Fitting an antibody to a DUF1827 family protein

Picture an isoleucine on a beta strand, right beside a glutamate and just beyond a loop carrying a pair of aspartates. This greasy side chain in acidic company marks the site on our target, a DUF1827 family protein from Latilactobacillus.

The target sequence is: MRLINITNSYHRLVTQQLATTKADYVSVYSLGKTTVLFTRSSKTREILLKNDKRHIQQAEIDFVLKELVDIDSTDDVEILNDGSLVEITIPTPSTTAS

We start from this antibody Fv: VH: EVQLLESGGGLVQPGGSLRLSCAASGFTLEGSTTMWVRQAPGKGLEWVSGILRRFGSPVYADSVKGRFTISRDNSKNTLYLQMNSLRAEDTAVYYCAYNQYDFETGKYRDIWGQGTMVTVSS VL: DIQMTQSPSTLSASVGDRVTITCRASQSIYNQLAWYQQKPGKAPKLLIYKAKKLQSGVPSRFSGSGSGTEFTLTISSLQPDDFATYYCQQSFNLWTFGQGTKVEIK

Predicted complex (target, then binder):
Amino acid sequence: MRLINITNSYHRLVTQQLATTKADYVSVYSLGKTTVLFTRSSKTREILLKNDKRHIQQAEIDFVLKELVDIDSTDDVEILNDGSLVEITIPTPSTTAS
Amino acid sequence: EVQLLESGGGLVQPGGSLRLSCAASGFTLEGSTTMWVRQAPGKGLEWVSGILRRFGSPVYADSVKGRFTISRDNSKNTLYLQMNSLRAEDTAVYYCAYNQYDFETGKYRDIWGQGTMVTVSS
Amino acid sequence: DIQMTQSPSTLSASVGDRVTITCRASQSIYNQLAWYQQKPGKAPKLLIYKAKKLQSGVPSRFSGSGSGTEFTLTISSLQPDDFATYYCQQSFNLWTFGQGTKVEIK
Repeated sequence: MRLINITNSYHRLVTQQLATTKADYVSVYSLGKTTVLFTRSSKTREILLKNDKRHIQQAEIDFVLKELVDIDSTDDVEILNDGSLVEITIPTPSTTAS
Repeated sequence: EVQLLESGGGLVQPGGSLRLSCAASGFTLEGSTTMWVRQAPGKGLEWVSGILRRFGSPVYADSVKGRFTISRDNSKNTLYLQMNSLRAEDTAVYYCAYNQYDFETGKYRDIWGQGTMVTVSS
Repeated sequence: DIQMTQSPSTLSASVGDRVTITCRASQSIYNQLAWYQQKPGKAPKLLIYKAKKLQSGVPSRFSGSGSGTEFTLTISSLQPDDFATYYCQQSFNLWTFGQGTKVEIK
């Protein structure tokens, strides 16, 4: 599997996401036929997976967690899933180094 | 001070309809995950329907799909469950529930009402 | 649909016993597992969320473990207030409860 950055092809979606959230960064990827929207804010990082033809597979979820979010465990992850749409929310790391 | 209060339960014949209400006080339902969970007498908990926080999309258990409709009136801060084509197996206490994880505080907010009884009997 | 299977269905125990209840998911649900306690005539009360995290106001004798498909609720030293029915609930794909485990006096 490979993520392909397609943010430039989704100007309307990116503009809408920035306008409707307090995001400081939005990007869009393709993962085969699955579309991946990544949104980062001061509080959370969010990954939205959508596939119009089939349910999102666990392998796709595992892959985007590894590739888009460098986390050591899923203990702080929240996932909402209705099959064709998966929302993953992770806390944004502190900006203060320890 | 936070509370969910269900109402609208009662006795109804098979094939009948009821509308359940769940009024929230002390917090706002809009933008949150809210759901209906039922429990038949002497049985376990069964999720019935919910509204997902992100998109406000209604979702249903297969056992009620096509017969029940969940909705939320944000101006009244109230969740509804319209139940049509009721069957004996729909007899249960119906709970309204709210849950939200707050990433800022790391706290999970889980609020349940007291339940309202629905009896479907000839 | 994700099925949740609890074991055992009924458990007899004495005050002071260590109680373990297990919950198995039919597919991976990551950490999206909650444990609820319910007493007769009352709404369920959340004990554990995200498989392992203790809800505010819940005694520390309650703990949760597991991820993926296998989950465990442990009561380290059973108290009189702990005789109740316990449910696991997955929230990974919609919501599903286990069938419940009744903990009763031996």

Numbering runs sequentially along each chain, so our isoleucine is Ile79. Antibody residues carry HC for the heavy chain or LC for the light chain, and unlabelled residues belong to the target. Every structure and every effect on binding here comes from computation rather than experiment. Each mutant is built on, and compared with, the best design so far.

We begin with LC K50D. The lysine, in CDR-L2, donates a hydrogen bond to the backbone of Asp76. The result is a large predicted loss, and the mutant cannot be placed reliably on the target. Aspartate cannot donate that bond, and it brings negative charge toward an acidic loop, which probably repels it. We keep the lysine.

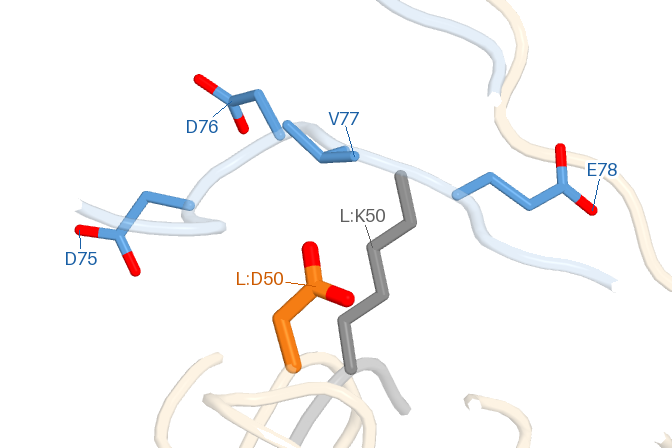
LC K50D near Asp75, Asp76, Val77 and Glu78, with the old side chain gray, the new one orange and target residues blue, as in all the close-ups. Each close-up shows one of several predicted models, with close polar atoms joined by dashes; the text goes by what most predictions agree on, which may be fewer bonds.

Next comes HC E104V + LC Y30I. HC Glu104 forms a salt bridge with Lys43, while LC Tyr30, in CDR-L1, lies against Ile61, Asp62 and Ile79 and hydrogen-bonds to Asp62. The pair comes out far behind in the prediction, with no dependable binding geometry. Valine has no charge and isoleucine no hydroxyl, so either could be responsible. Neither stays.

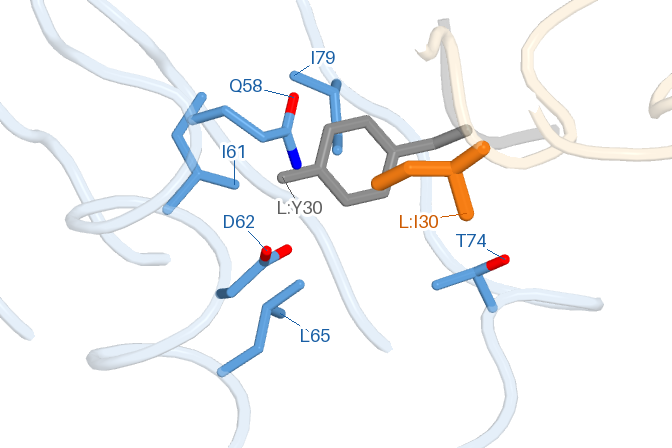
LC Y30I with Gln58, Ile61, Asp62, Leu65, Thr74 and Ile79.

Now consider LC Q32H. The glutamine rests on Glu78 and Ile79 and hydrogen-bonds to the backbone of Val77 and Ile79. Histidine is predicted to weaken binding severely, and the model settles on no convincing complex. Perhaps its short, rigid side chain cannot reproduce those bonds and is too polar to compensate through packing. Glutamine remains.

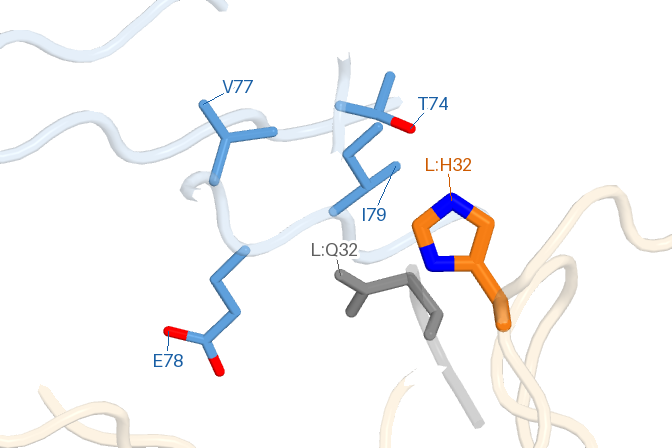
LC Q32H beside Thr74, Val77, Glu78 and Ile79.

In HC Y101Q + LC Y30D, the heavy-chain tyrosine only grazes Glu78, while the light-chain one is the ring bonded to Asp62. We get a large predicted loss and an uncertain placement, so both are dropped. An aspartate facing Asp62 is a plausible culprit, though this mutant cannot separate the two substitutions.

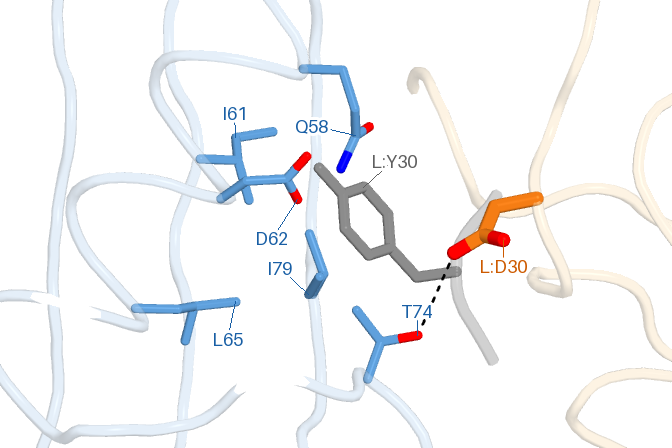
LC Y30D among Gln58, Ile61, Asp62, Leu65, Thr74 and Ile79.

LC Y30R changes that tyrosine alone, replacing the ring that touches Ile61, Asp62 and Ile79. This mutant falls far behind in the prediction and has no trustworthy docked structure. Positive charge might seem a natural match for Asp62, but a flexible arginine apparently cannot replace a broad ring against hydrophobic side chains. Tyrosine stays.

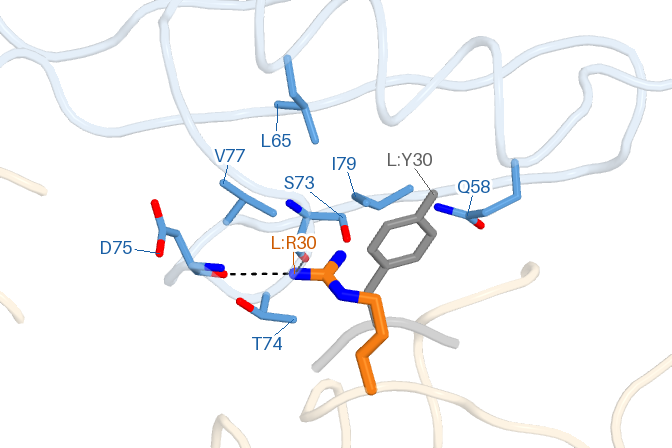
LC Y30R with Gln58, Leu65, Ser73, Thr74, Asp75, Val77 and Ile79.

Over in CDR-H2, HC R53G removes an arginine that forms salt bridges with Glu78 and Glu87 and leans on Leu80. Predicted binding is about the same. Glycine only brushes Leu80, but LC Lys50 picks up a salt bridge to Glu78 and a hydrogen bond to the Val77 backbone, which LC Asn31 lets go. That rearrangement may offset the missing arginine. With no improvement, the starting design stands.

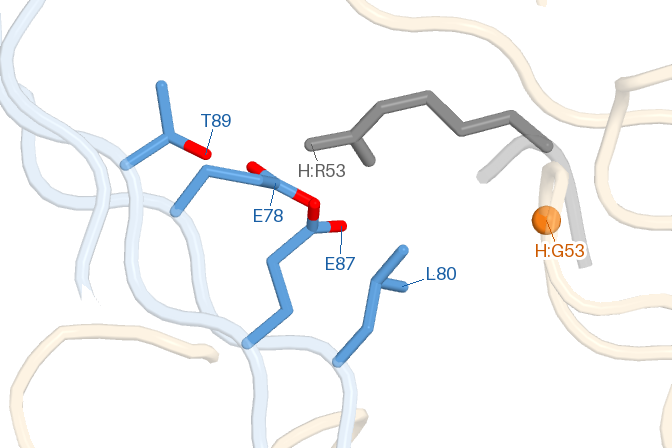
HC R53G near Glu78, Leu80, Glu87 and Thr89.

With LC Y30N, a small amide replaces the tyrosine that bonds to Asp62 and covers Ile61 and Ile79. The predicted loss is large, and no reliable complex emerges. Asparagine can form hydrogen bonds, but it probably lacks the reach and surface needed here. Taken together, the substitutions at this position suggest that the ring and its hydroxyl work as a unit, and we keep them.

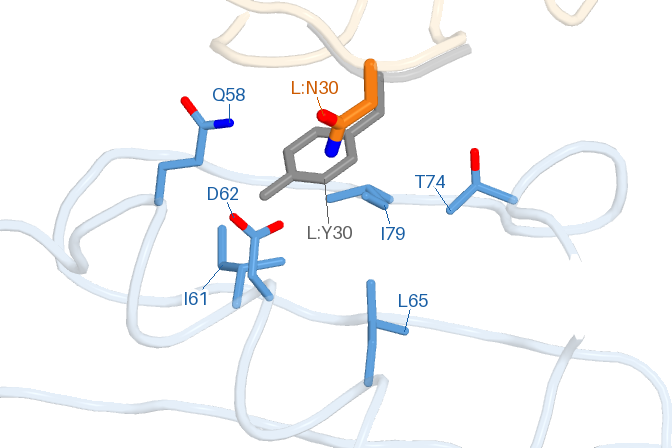
LC Y30N, laid onto the earlier design's pose, with Gln58, Ile61, Asp62, Leu65, Thr74 and Ile79.

HC R54H + LC N93D alters an arginine paired with Glu46 and Glu87 and an asparagine resting on Asn81. The combination is predicted to weaken binding. The histidine finds no lasting partner, the aspartate still touches Asn81, and LC Tyr30 slips off Ile61 and Ile79, although some contacts form elsewhere. Removing a positive charge and adding a negative one near Asp82 could both hurt. Neither substitution is kept.

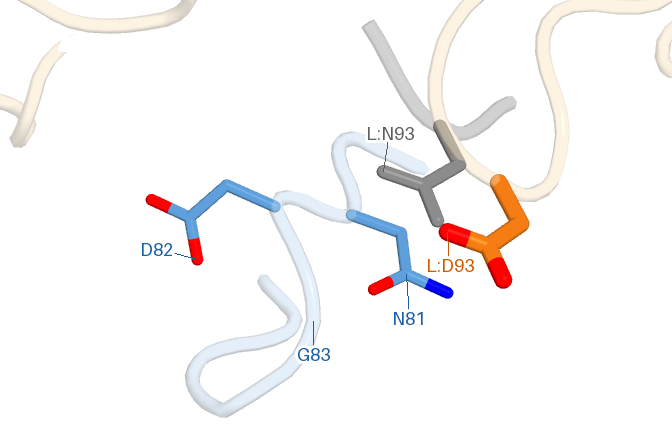
LC N93D beside Asn81, Asp82 and Gly83.

LC F92Y adds a hydroxyl to a CDR-L3 ring that sits on Ile61 and Ile79. Here we have a predicted gain. Tyrosine touches the same isoleucines, so the contacts do not explain the difference, although the polar Gln58 and Asn81 are nearby. This becomes the best design so far.

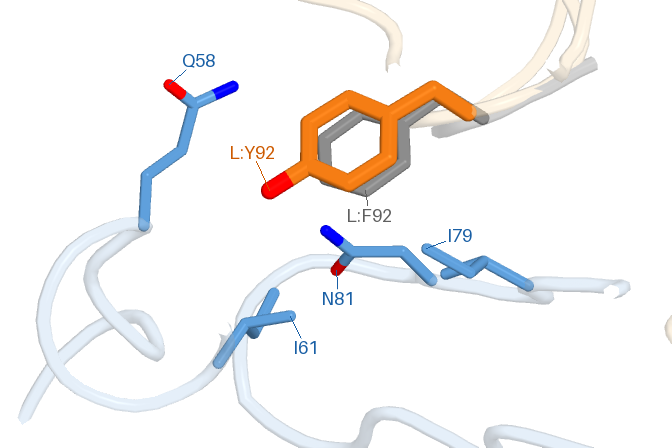
LC F92Y with Gln58, Ile61, Ile79 and Asn81.

On that background, LC K52R replaces a lysine that forms a salt bridge with Asp75. The mutant comes out behind in the prediction. Arginine merely skims Ser73 and Thr74, without the bridge, and LC Asn31 loses its bond to the Val77 backbone, though HC Glu104 gains a bridge to Lys43. The charge is unchanged, so its placement seems to matter. We retain lysine.

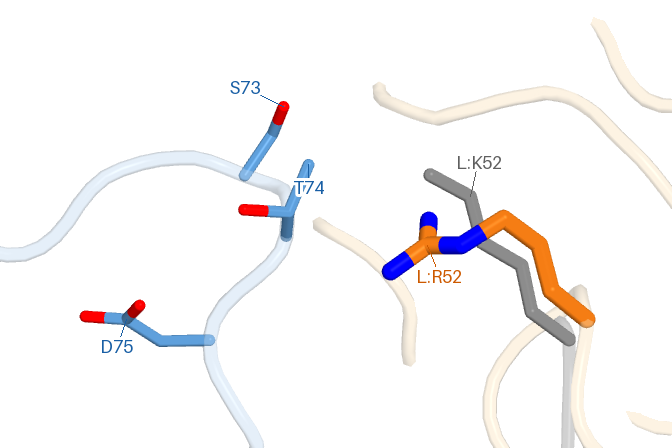
LC K52R near Ser73, Thr74 and Asp75.

HC L52R changes a leucine that, in the current model, hardly reaches Asp82. The prediction is essentially level. Arginine makes only glancing contact with Asn81 and Asp82, while the CDR-L3 contacts around Asn81 reshuffle. A positive charge near an acid seems to earn little unless the two actually pair, and the substitution is left behind.

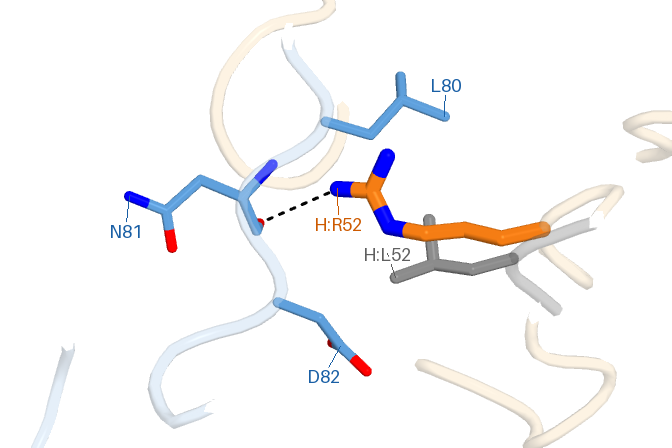
HC L52R beside Leu80, Asn81 and Asp82.

Now take HC T33I + LC N31F. The threonine has no steady target contact, while the asparagine touches Asp75 and hydrogen-bonds to the backbone of Thr74, Asp75 and Val77. Together they are predicted to strengthen binding. HC Ile33 reaches Leu80, and LC Phe31 lies against Asp75. LC Lys50 now bonds to the Val77 backbone and LC Tyr92 to Gln58, while HC Arg54 gives up its salt bridges. Added hydrophobic packing may outweigh the lost polar contacts, but we cannot credit either substitution alone. Both go forward.

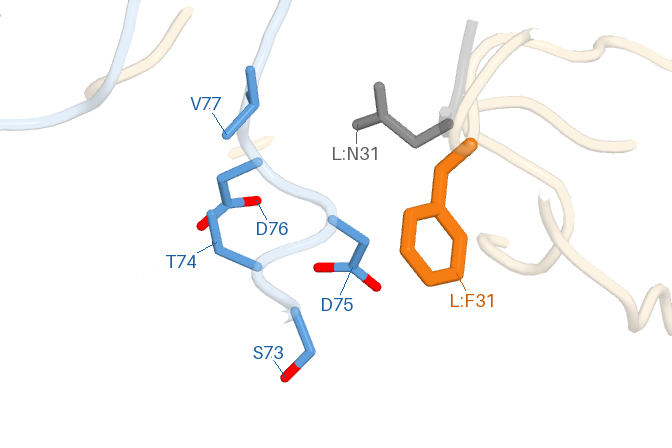
LC N31F along Ser73, Thr74, Asp75, Asp76 and Val77.

For LC Y30S + LC K50R, the tyrosine at this stage touches Gln58 and Ile79 and still bonds to Asp62, and the lysine bonds to the Val77 backbone. The prediction shows a large loss, with no credible arrangement of the complex. Serine's hydroxyl probably falls short of where tyrosine holds its own, and arginine may fit poorly, but their effects are entangled. We discard both.

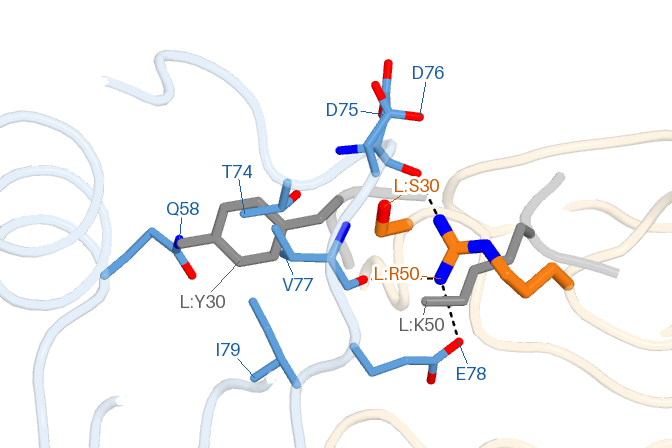
LC Y30S + LC K50R with Gln58, Thr74, Asp75, Asp76, Val77, Glu78 and Ile79.

LC Y92F takes the hydroxyl off again in this newer setting, where the tyrosine contacts Gln58, Ile61, Ile79 and Asn81 and hydrogen-bonds to Gln58 and Asn81. Binding is predicted to weaken. Phenylalanine keeps the isoleucines and a backbone bond to Asn81, but the side-chain hydrogen bonds disappear. The comparison now favors tyrosine in both directions, plausibly because its tip can engage polar neighbors. Tyrosine stays.

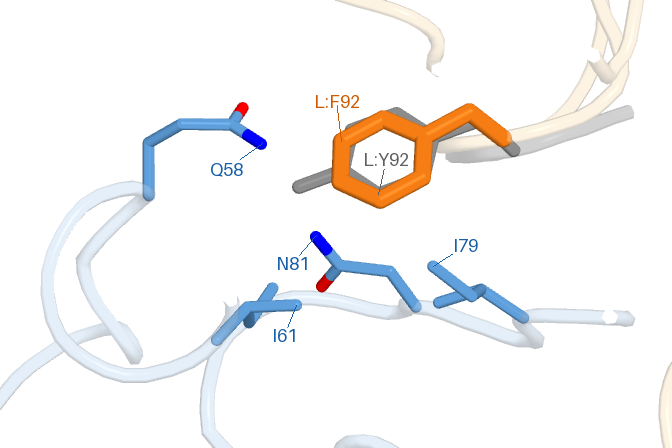
LC Y92F among Gln58, Ile61, Ile79 and Asn81.

LC Q32F replaces the glutamine lying on Glu78 and Ile79, now bonded to the Ile79 backbone. This mutant comes out ahead in the prediction. The ring gives up that bond but spreads across Ile71, Val77, Glu78 and Ile79, while LC Tyr30 trades Ile79 for Leu65. Phenylalanine probably covers enough hydrophobic surface to repay the lost bond, as the smaller, more polar histidine may not, although that one is tested on an earlier background. We have a new best design so far.

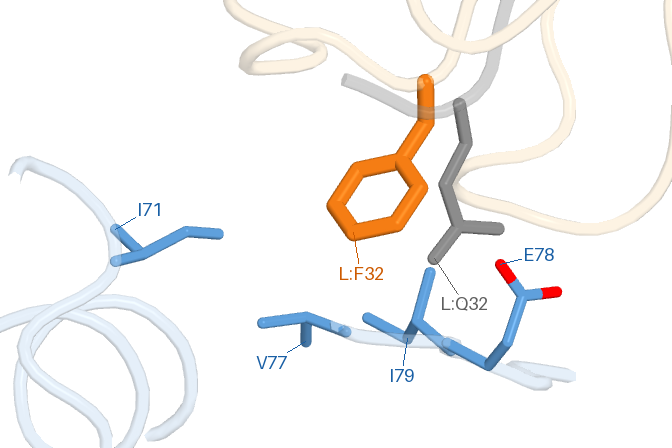
LC Q32F with Ile71, Val77, Glu78 and Ile79.

Next door, LC F31R replaces a ring that now rests on Ile71, Asp75 and Val77. A large predicted loss follows. Arginine hydrogen-bonds to the Thr74 backbone, but the packing is gone, as is the salt bridge from LC Lys53 to Asp75. Despite the nearby acids, this position seems to profit more from covering Ile71 and Val77 than from charge. Phenylalanine remains.

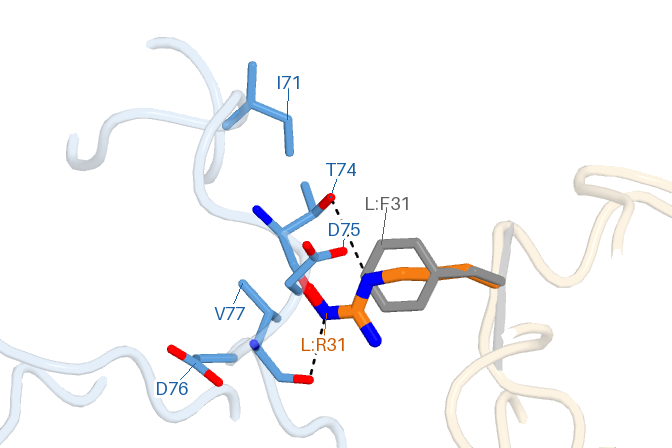
LC F31R near Ile71, Thr74, Asp75, Asp76 and Val77.

The best design overall carries HC T33I + LC N31F + LC Q32F + LC F92Y. It comes out far ahead of the start in the prediction, with a confidently modelled interface.

Its sequence is: VH: EVQLLESGGGLVQPGGSLRLSCAASGFTLEGSITMWVRQAPGKGLEWVSGILRRFGSPVYADSVKGRFTISRDNSKNTLYLQMNSLRAEDTAVYYCAYNQYDFETGKYRDIWGQGTMVTVSS VL: DIQMTQSPSTLSASVGDRVTITCRASQSIYFFLAWYQQKPGKAPKLLIYKAKKLQSGVPSRFSGSGSGTEFTLTISSLQPDDFATYYCQQSYNLWTFGQGTKVEIK

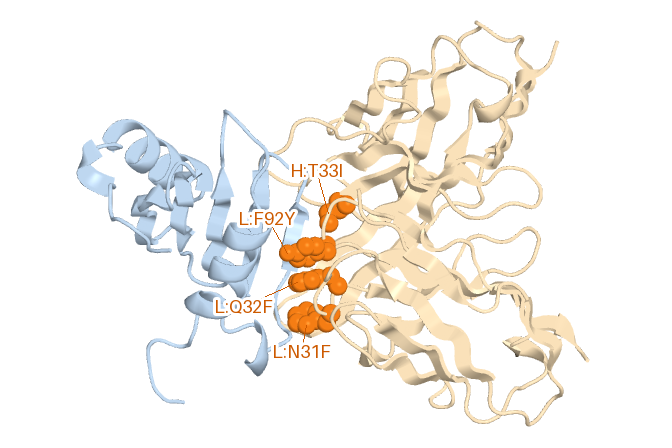
The whole final complex, with the target pale blue, the binder pale orange and side chains that differ from the start as orange spheres.

So what does this target want? The predictions favor aromatic rings over the hydrophobic patch of Ile61, Leu65, Ile71, Val77 and Ile79. That means phenylalanine at LC 31 and LC 32, and tyrosine at LC 30 and LC 92, where hydroxyls can reach Asp62 and Gln58. Along the acidic stretch from Asp75 to Glu78, they favor lysine at LC 50 and LC 52, with LC Lys53 pairing with Asp75 in the final model. On the heavy-chain side, HC Ile33 covers Leu80, HC Phe103 lies across Thr44, Thr89 and Pro91, and HC Glu104 meets Lys43, though none of these is tested alone. HC 52 and HC 53 tolerate the changes tried.

The predictions argue against aspartate at LC 50, histidine at LC 32, and small or charged replacements for LC Tyr30. They also warn against adding arginine simply because the target is acidic, since no mutant that introduces one comes out ahead.